# A nanobody interface with a DUF6968 domain-containing protein

The starting design was a nanobody that met its target, a DUF6968 domain-containing protein from Blastococcus saxobsidens, mainly through CDR3. Nothing was made or assayed, so all structures and binding outcomes are predictions.

Target sequence: MTMVQQLGQVVAERRLEAVAADGTRTPVTVLIGAPVPDPAGGGDWFCPHRVDGLGEDSAGGAFGVDSLQALLLSVHALRLGLDQRAEEASVRLEWLGLPDTGLTVPPPFLGLRPRG

Starting nanobody: EVQLVESGGGLVQPGGSLRLSCAASGRTSRIAAMAWFRQAPGQEREFVAGIIVRSGSTLYADSVRGRFTNSRDNSKNTLYLQMNSLRAEDTAVYYCAAAFSFDTGILGIELAYLYWGQGTLVTVSS

Predicted structure:
Amino acid sequence: MTMVQQLGQVVAERRLEAVAADGTRTPVTVLIGAPVPDPAGGGDWFCPHRVDGLGEDSAGGAFGVDSLQALLLSVHALRLGLDQRAEEASVRLEWLGLPDTGLTVPPPFLGLRPRG
Amino acid sequence: EVQLVESGGGLVQPGGSLRLSCAASGRTSRIAAMAWFRQAPGQEREFVAGIIVRSGSTLYADSVRGRFTNSRDNSKNTLYLQMNSLRAEDTAVYYCAAAFSFDTGILGIELAYLYWGQGTLVTVSS
């Protein structure tokens, strides 16, 4: 339980702004932790992430067959959660003044099937 | 590769109860979250209940809170939905879904779920 809520070593950060309809700007911080071997064993990996400042702070992550897949899936989950919570809070998320978080994962990695 | 098979649907009178099951098989060790969604005729599919597998934390749609209970048997990789005090508006095809990721903001988002069952029909009717 605590492990899936623990970020561990932070390896990436992005600072965003949540922009309300009245123009109020509030900082939002995205943190990605280093992918680590799944402590349950079995050869899988887990990549934790955290979002602070958009409503309630949140923590999450993703499992993958290797560290890169876990990372990419964690970024995908981050993007989906940010979009949903921004919509629920009636704010627009901006990165560097642009209305885009920049957390897009190309579609082929979303359909995780072995070649065969 | 994960396969999900729902069961337990059927016809029930208003006020009745049903228990749905979703058996997960295949490479289930990477499942981080599981959820139930439902789709009534002519409606968009909507979130019902979700669970973060490792913590057991659950989230419910407002329309079912207090009436439905989501739980999971880790030894059987089976997700359950106990539905009590059923109403006509609960009539829908119920789908089980699984994701390799979790975040409290995405338990209710269809796009977060990579694997889906074929659904089980629940009809609540006099």
């Amino acid at each position: 339980m605590t492990m899936v809520q623990q970020l561990g070593q932070v390896v990436a950060e992005r600072r965003l702004e949540a922009v309300a309809a009245d123009g109020t700007r509030t900082p939002v911080t995205v943190l990605i932790g280093a992918p680590v071997p799944d402590p349950a064993g079995g050869g899988d990996w887990f990549c934790p992430h955290r979002v602070d400042g958009l409503g309630e702070d949140s923590a999450g992550g993703a499992f993958g067959v290797d560290s890169l897949q876990a990372l990419l899936l964690s970024v995908h989950a981050l993007r989906l959660g940010l979009d949903q919570r921004a919509e629920e809070a009636s704010v627009r998320l901006e990165w560097l003044g642009l209305p885009d978080t920049g957390l897009t994962v190309p579609p082929p990695f979303l359909g995780l099937r072995p070649r065969g | 590769e994960v396969q999900l098979v729902e069961s337990g649907g059927g016809l029930v009178q208003p006020g009745g109860s049903l228990r749905l099951s979703c058996a997960a098989s295949g490479r289930t060790s990477r499942i981080a979250a599981m959820a139930w969604f439902r789709q009534a005729p002519g409606q968009e599919r909507e979130f019902v209940a979700g669970i973060i597998v490792r913590s057991g934390s659950t989230l419910y749609a407002d329309s079912v809170r207090g009436r439905f209970t989501n739980s999971r048997d880790n030894s059987k990789n089976t997700l359950y939905l106990q539905m009590n005090s059923l109403r006509a508006e609960d009539t829908a095809v119920y789908y089980c879904a699984a994701a390799f990721s979790f975040d409290t903001g995405i338990l209710g988002i269809e796009l977060a779920y990579l694997y889906w069952g074929q659904g089980t029909l629940v009809t609540v009717s006099s």

Residues are numbered sequentially, not by an antibody scheme. In CDR3, Phe100 and Phe102 formed backbone hydrogen bonds with Phe63 and Gly61 of a target strand, while Ile106, Ile109 and Leu111 lay along a target helix. Arg30 in CDR1 and Arg54 in CDR2 made salt bridges with the target's Asp44 and Asp38, respectively. Each variant was built on, and compared with, the best design so far, called the template.

## CDR1 and the target strand

The first variant combined A32M and T104S. Ala32 had rested on target Phe63, and Thr104 had grazed target Ser58 and Ala59. Engineered into the template, the pair was predicted to loosen binding. Met32 also reached target Phe46 and Ser104 hydrogen-bonded to target Arg85, but the binder's Ser29 lost its hydrogen bond to target Asp44, and Arg54 lost its salt bridge. The longer methionine may have displaced these polar groups.

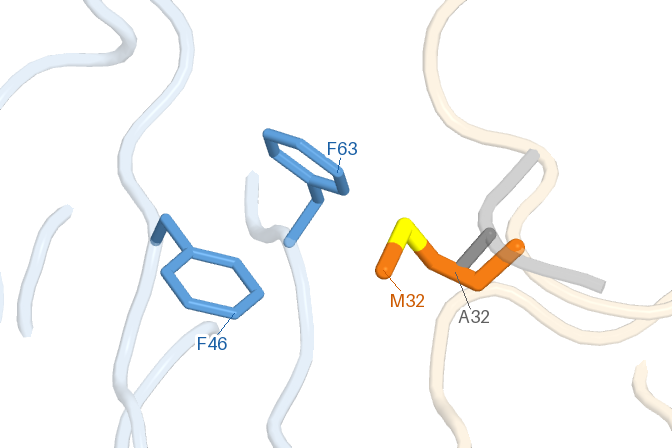
A32M beside target Phe46 and Phe63, with the old side chain gray, the new one orange and target residues blue. The close-ups each come from a single predicted structure, whose polar contacts are dashed; some don't hold up in repeat predictions, and the text doesn't count them.

S29P and S101K altered the serine bonded to target Asp44 and a serine lying against target Ala62. One would expect this variant to bind far more weakly than the template. It had no reliable pose. Proline lacks the hydroxyl, and lysine brings charge to a largely nonpolar site, so either could have contributed.

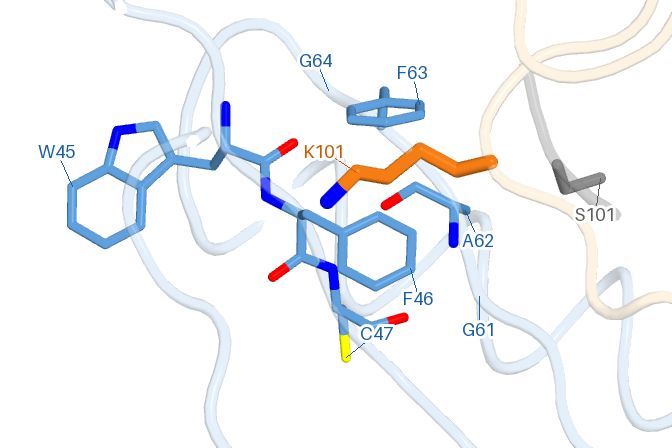
S101K, laid onto the earlier design's pose, near target Phe46, Ala62 and Phe63.

R54S, F100Y and D103E came together. Arg54 had contacted target Asp38 and Phe63, Phe100 had packed against target Leu73, and Asp103 had hydrogen-bonded to target His49. Our model estimated that the changes greatly diminished binding. The complex could not be placed with confidence, and the lost arginine charge was only one possible cause.

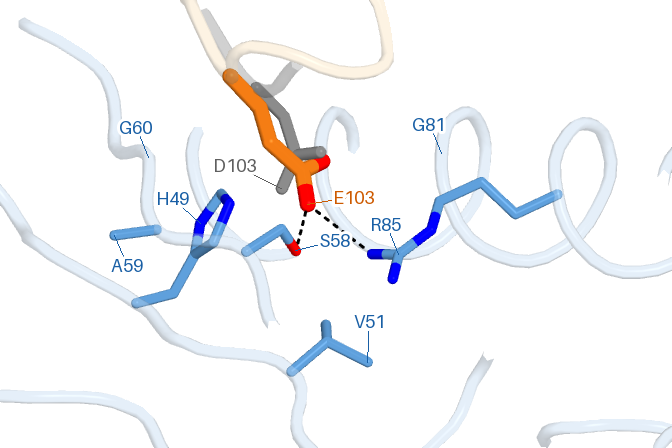
D103E near target His49, Ser58 and Arg85.

A32W and F102Q replaced the alanine on target Phe63 and the ring lying over target Val4, Phe46, Gly60 and Gly61. The sequence containing both was predicted to bind much more loosely. No dependable arrangement emerged. Glycines leave a flat backbone surface that suits an aromatic ring better than a polar amide, and tryptophan may have added crowding.

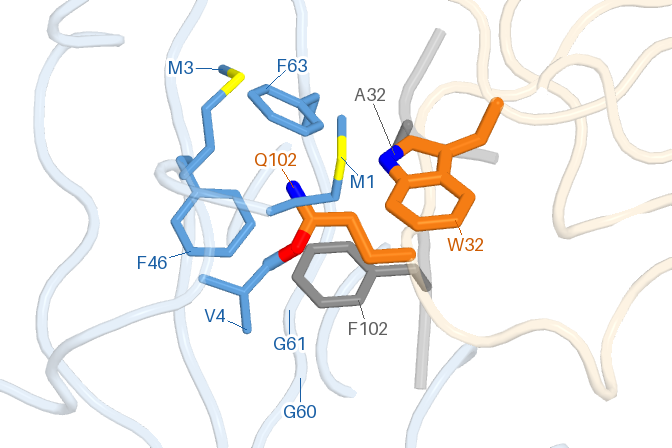
F102Q and A32W near target Val4, Phe46, Gly61 and Phe63.

## The helix face and neighboring contacts

I109T and L111E changed hydrophobic residues that had leaned on the target helix at Gln84 and Leu80, respectively. Introduced into the template, they tightened predicted binding, and this variant became the new template. Both new side chains only brushed those partners, so the contacts did not explain the gain. Polar groups may have suited this partly exposed edge.

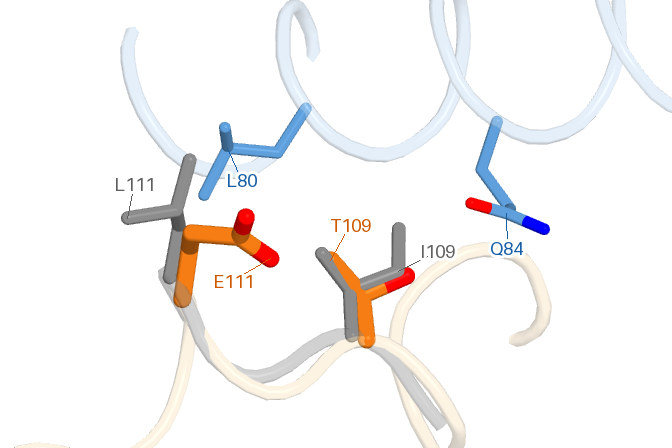
L111E and I109T beside target Leu80 and Gln84.

F100K, F102Q and D103N followed. Phe100 now lay against target Leu112, Phe102 still covered the target glycines, and Asp103 bonded to target His49. One would expect much weaker binding from this variant. Its pose was uncertain, plausibly because both rings along the strand had given way to polar side chains.

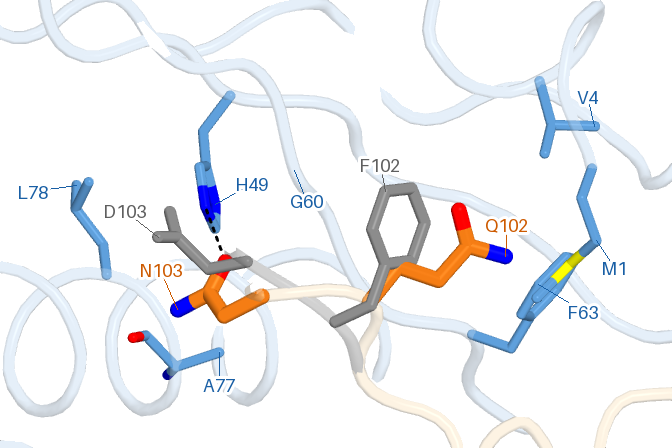
F102Q and D103N near target Val4, His49 and Gly60.

A32M was next paired with I52T. Ala32 had sat on target Phe63, and Ile52 in CDR2 had only skimmed target Gln5. The model estimated a large loss of binding. Thr52 made no lasting contact, while Met32 again reached target Phe46. Although the binder's Arg27 gained a salt bridge to target Asp44, the Ser29 and Arg54 bonds disappeared as before. That repetition suggested methionine was too large here.

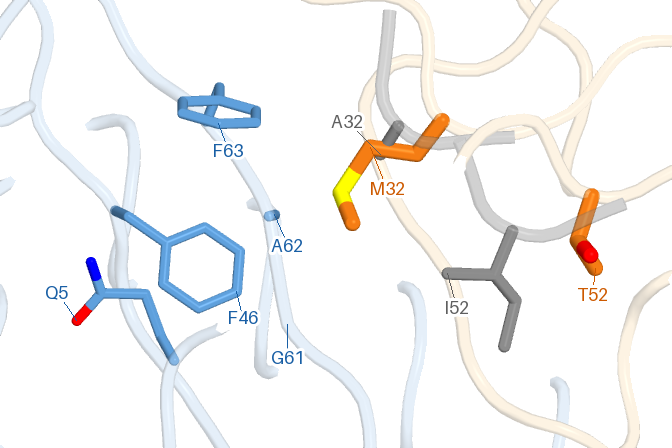
A32M and I52T near target Gln5, Phe46 and Phe63.

F100W, S101I and L114W enlarged three CDR3 side chains. Phe100 and Leu114 had both touched target Leu112, and Ser101 had touched target Ala62. The sequence containing them bound more tightly in the prediction and took over as the template. Trp100 kept the backbone bond and packed against target Val65 and Leu73, Ile101 spanned target Ala62, Leu73 and Ala77, and Trp114 also reached that leucine. Together they probably buried more nonpolar surface between strand and helix. The binder's Thr104 also gained a backbone hydrogen bond with target Ala59.

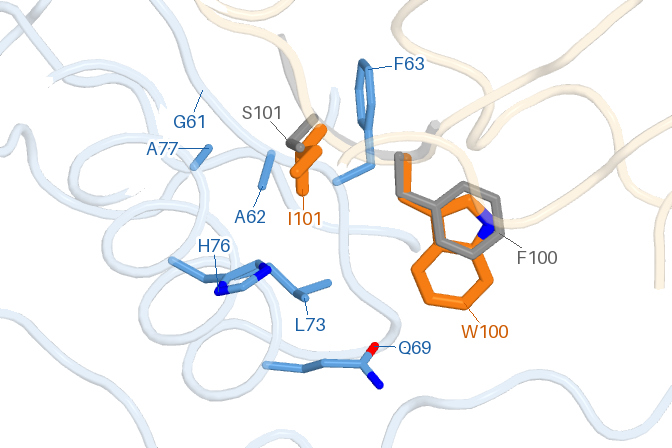
F100W and S101I near target Ala62, Phe63, Leu73 and Ala77.

## The core of CDR3

D103E was combined with the reversion W114L. Asp103 had engaged target His49 and, in this template, Arg85, while Trp114 had covered target Leu73 and Leu112. Built into the template, the pair was predicted to loosen binding sharply. Glu103 kept the salt bridge but hydrogen-bonded to target Ser58 instead of His49, Leu114 fell short of target Leu73, and Thr104 lost its backbone bond. Charge alone seemed insufficient at binder position 103, although the smaller residue at 114 could also have been responsible.

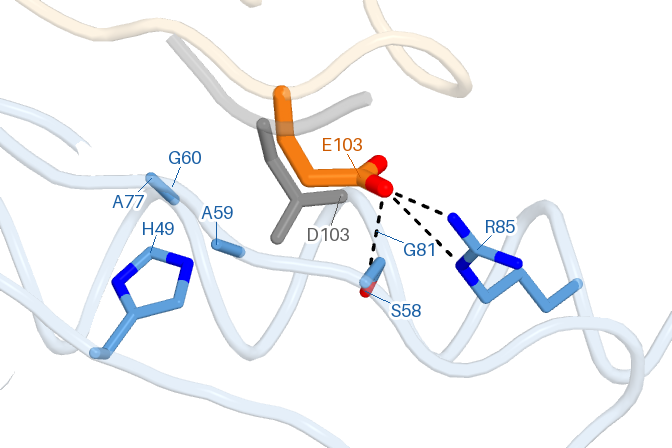
D103E among target His49, Ser58 and Arg85.

W100F and F102H altered the rings on target Val65 and Leu73 and on target Phe46, Gly60 and Gly61. One would expect this variant to bind far more weakly. It yielded no trustworthy pose. Because earlier templates had docked with Phe100, the smaller, more polar histidine was the likelier cause.

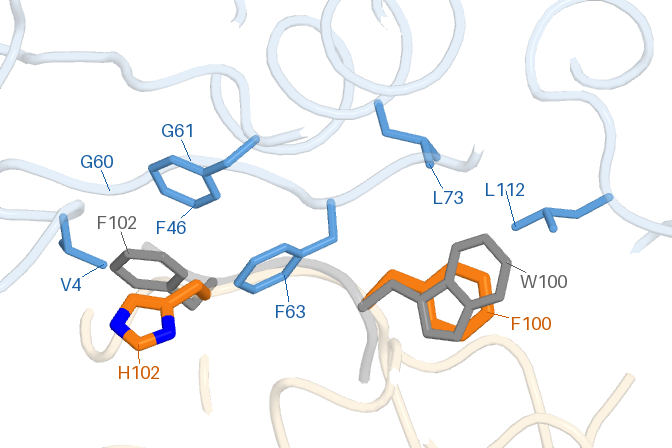
F102H and W100F near target Phe46, Gly61, Phe63 and Leu73.

I101N and F102L replaced the isoleucine bridging the target's strand and helix and the phenylalanine over its glycines. Our model estimated that they severely diminished binding. The binder's position was left unresolved. Asparagine may have been too polar for its site, and leucine, though hydrophobic, offered no flat face.

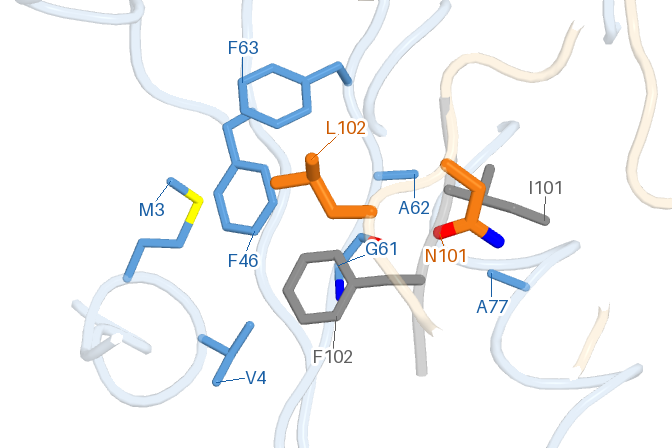
F102L and I101N near target Phe46, Gly61, Ala62 and Ala77.

F102S and W114L removed the ring beside target Phe46 and the indole on target Leu73 and Leu112. The sequence containing them was computed to bind much more loosely. Ser102 kept the backbone bond and added a hydrogen bond to target Gly61, but the ring's packing was gone. Both Ile101 and Leu114 lost touch with target Leu73. Extra hydrogen bonding apparently could not replace the nonpolar contact.

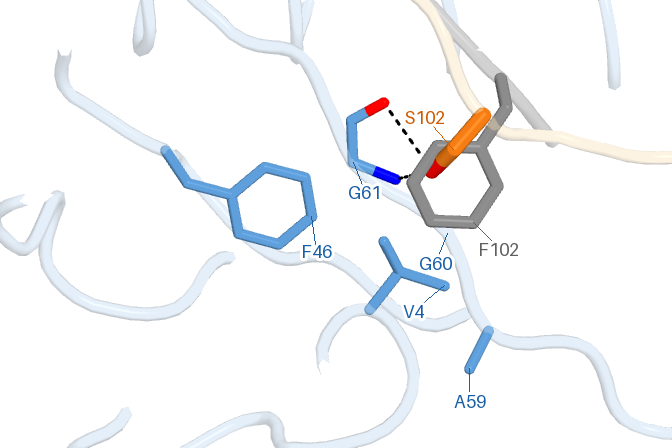
F102S near target Phe46, Gly60 and Gly61.

## The CDR3 tip and flanking loops

T104H and G105Y changed the tip of CDR3, where Thr104 had made a backbone bond with target Ala59 and Gly105 had scarcely reached target Gln84 and Arg85. Engineered into the template, they were predicted to tighten binding, and both were carried forward. Tyr105 lay against target Arg85 and Glu88 and hydrogen-bonded to the backbone of target Glu56, whereas His104 made no stable contact. The tyrosine's reach from helix to loop was the likely benefit, though it was not tested alone. The gain came despite the loss of Asp103's salt bridge.

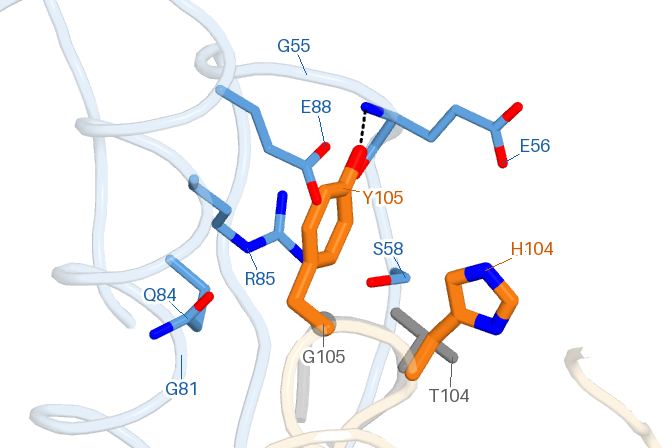
G105Y and T104H near target Glu56, Arg85 and Glu88.

D103Y and Y105M replaced the aspartate bonded to target His49 and the newly placed tyrosine. One would expect far weaker binding than with the template. No convincing pose was found. A ring may not have fitted the aspartate's site, and methionine had no hydroxyl to offer the target backbone.

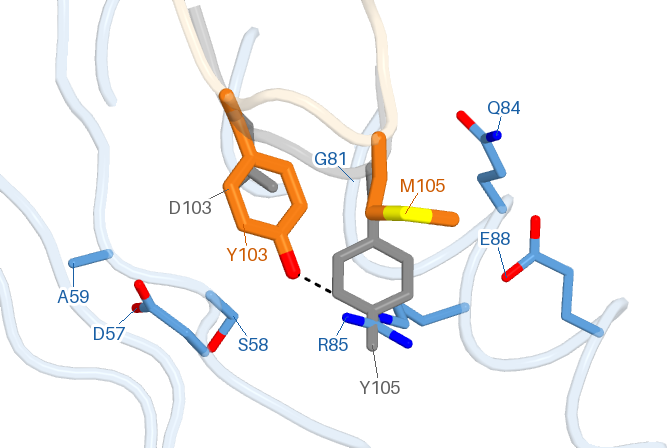
D103Y and Y105M near target Ser58, Arg85 and Glu88.

R54G and I101L came next. Arg54 had contacted target Val4, Phe63 and Asp38, and Ile101 had touched target Ala62, Leu73 and Ala77. The model estimated that the pair diminished binding. Gly54 merely grazed target Thr2, Leu101 kept the alanines but missed target Leu73, and Ser29 lost its hydrogen bond. Both the missing charge and the altered branching may have mattered.

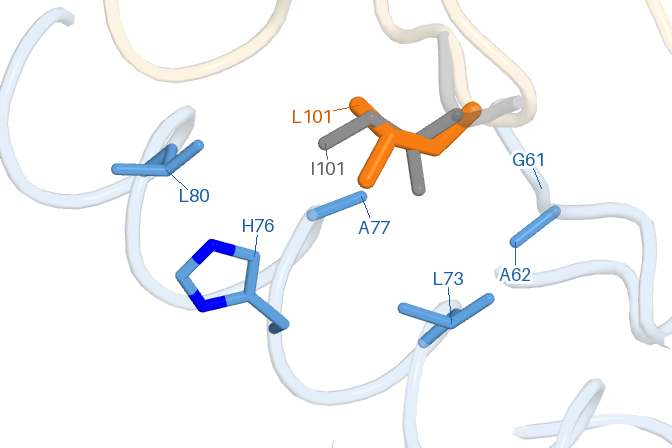
I101L among target Ala62, Leu73 and Ala77.

R54F and I106S changed the same arginine and an isoleucine resting on target Ala77 and Leu80. The sequence containing them bound more loosely in the model. Phe54 found no consistent partner, and Ser106 retained only target Leu80. A ring apparently could not stand in for the salt bridge, and serine covered less of the helix.

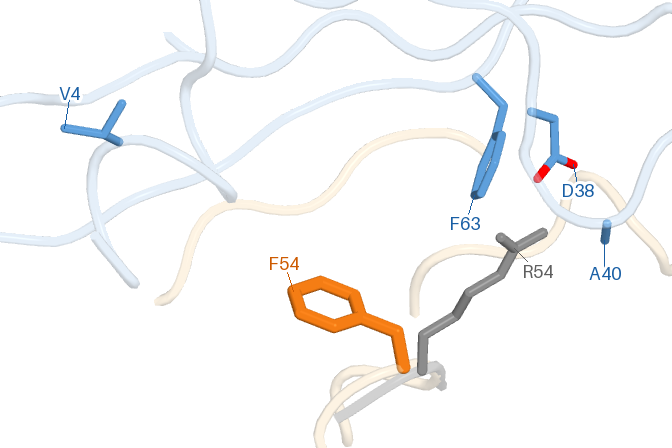
R54F near target Val4, Asp38 and Phe63.

A32I, Y105F and Y115F affected the alanine on target Phe63, the tyrosine bonded to target Glu56, and a tyrosine just reaching target Arg113. Placed in the template, they loosened predicted binding greatly. The pose shifted, and Phe115 had no steady contact. Phe105 stayed on target Arg85 and gained a backbone bond to target Gln84, but lost Glu56 and Glu88. Ile32 still touched target Phe63, yet the Ser29 and Arg54 bonds broke, as they had with methionine. Crowding and the missing hydroxyl were both plausible causes.

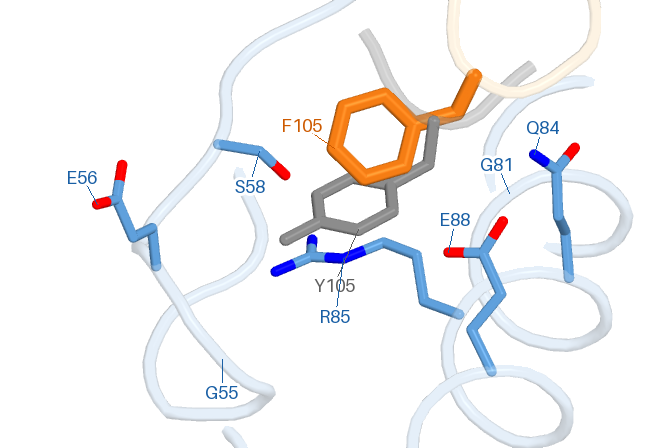
Y105F near target Glu56, Gln84, Arg85 and Glu88.

S29F, R54K and Y105H altered the residues bonded to target Asp44, Asp38 and Glu56, respectively. One would expect this variant to bind much more weakly. Its placement was unreliable. Lysine preserved the charge, but the changes together may have disturbed polar anchors across the interface.

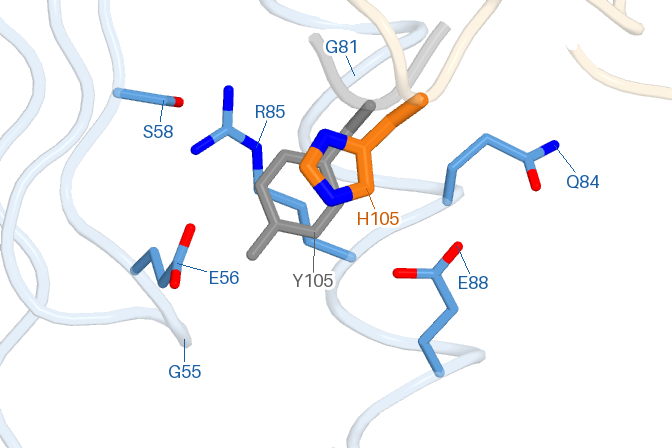
Y105H near target Glu56, Arg85 and Glu88.

## The complete interface

The best design carried F100W, S101I, T104H, G105Y, I109T, L111E and L114W, all in CDR3. It was predicted to bind far more tightly than the starting design, with a confidently modelled interface. In this complex, Glu111 formed a salt bridge with target Arg79, a possible late clue to its benefit.

Final nanobody: EVQLVESGGGLVQPGGSLRLSCAASGRTSRIAAMAWFRQAPGQEREFVAGIIVRSGSTLYADSVRGRFTNSRDNSKNTLYLQMNSLRAEDTAVYYCAAAWIFDHYILGTEEAYWYWGQGTLVTVSS

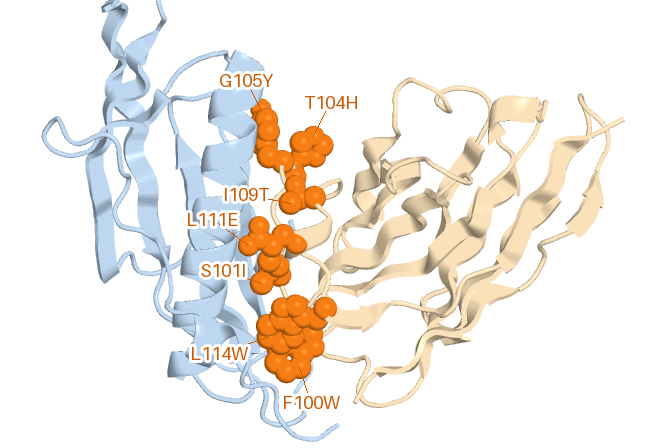
The final complex, with the target pale blue, the binder pale orange and side chains that differ from the start shown as orange spheres.

## What the target favored

Because changes always came in groups, preferences at single positions remained inferences. The predictions favored a CDR3 that paired its backbone with target Gly61 and Phe63 and placed Phe102 over the target's glycines and Phe46. Every variant replacing that ring fared far worse. They also favored large hydrophobic residues around target Leu73, namely Trp100, Ile101 and Trp114, with Ile106 on the adjoining helix surface.

Around this core, the predictions favored Asp103 for target His49, Tyr105 with its hydroxyl for the backbone of target Glu56, and polar residues at binder positions 109 and 111. Ser29, Arg30 and Arg54, retained throughout, complemented the target's acidic loop at Asp38 and Asp44. The predictions argued against bulk at binder position 32, loss of Arg54, substitution of Asp103, and trading the core's nonpolar packing for polar contacts.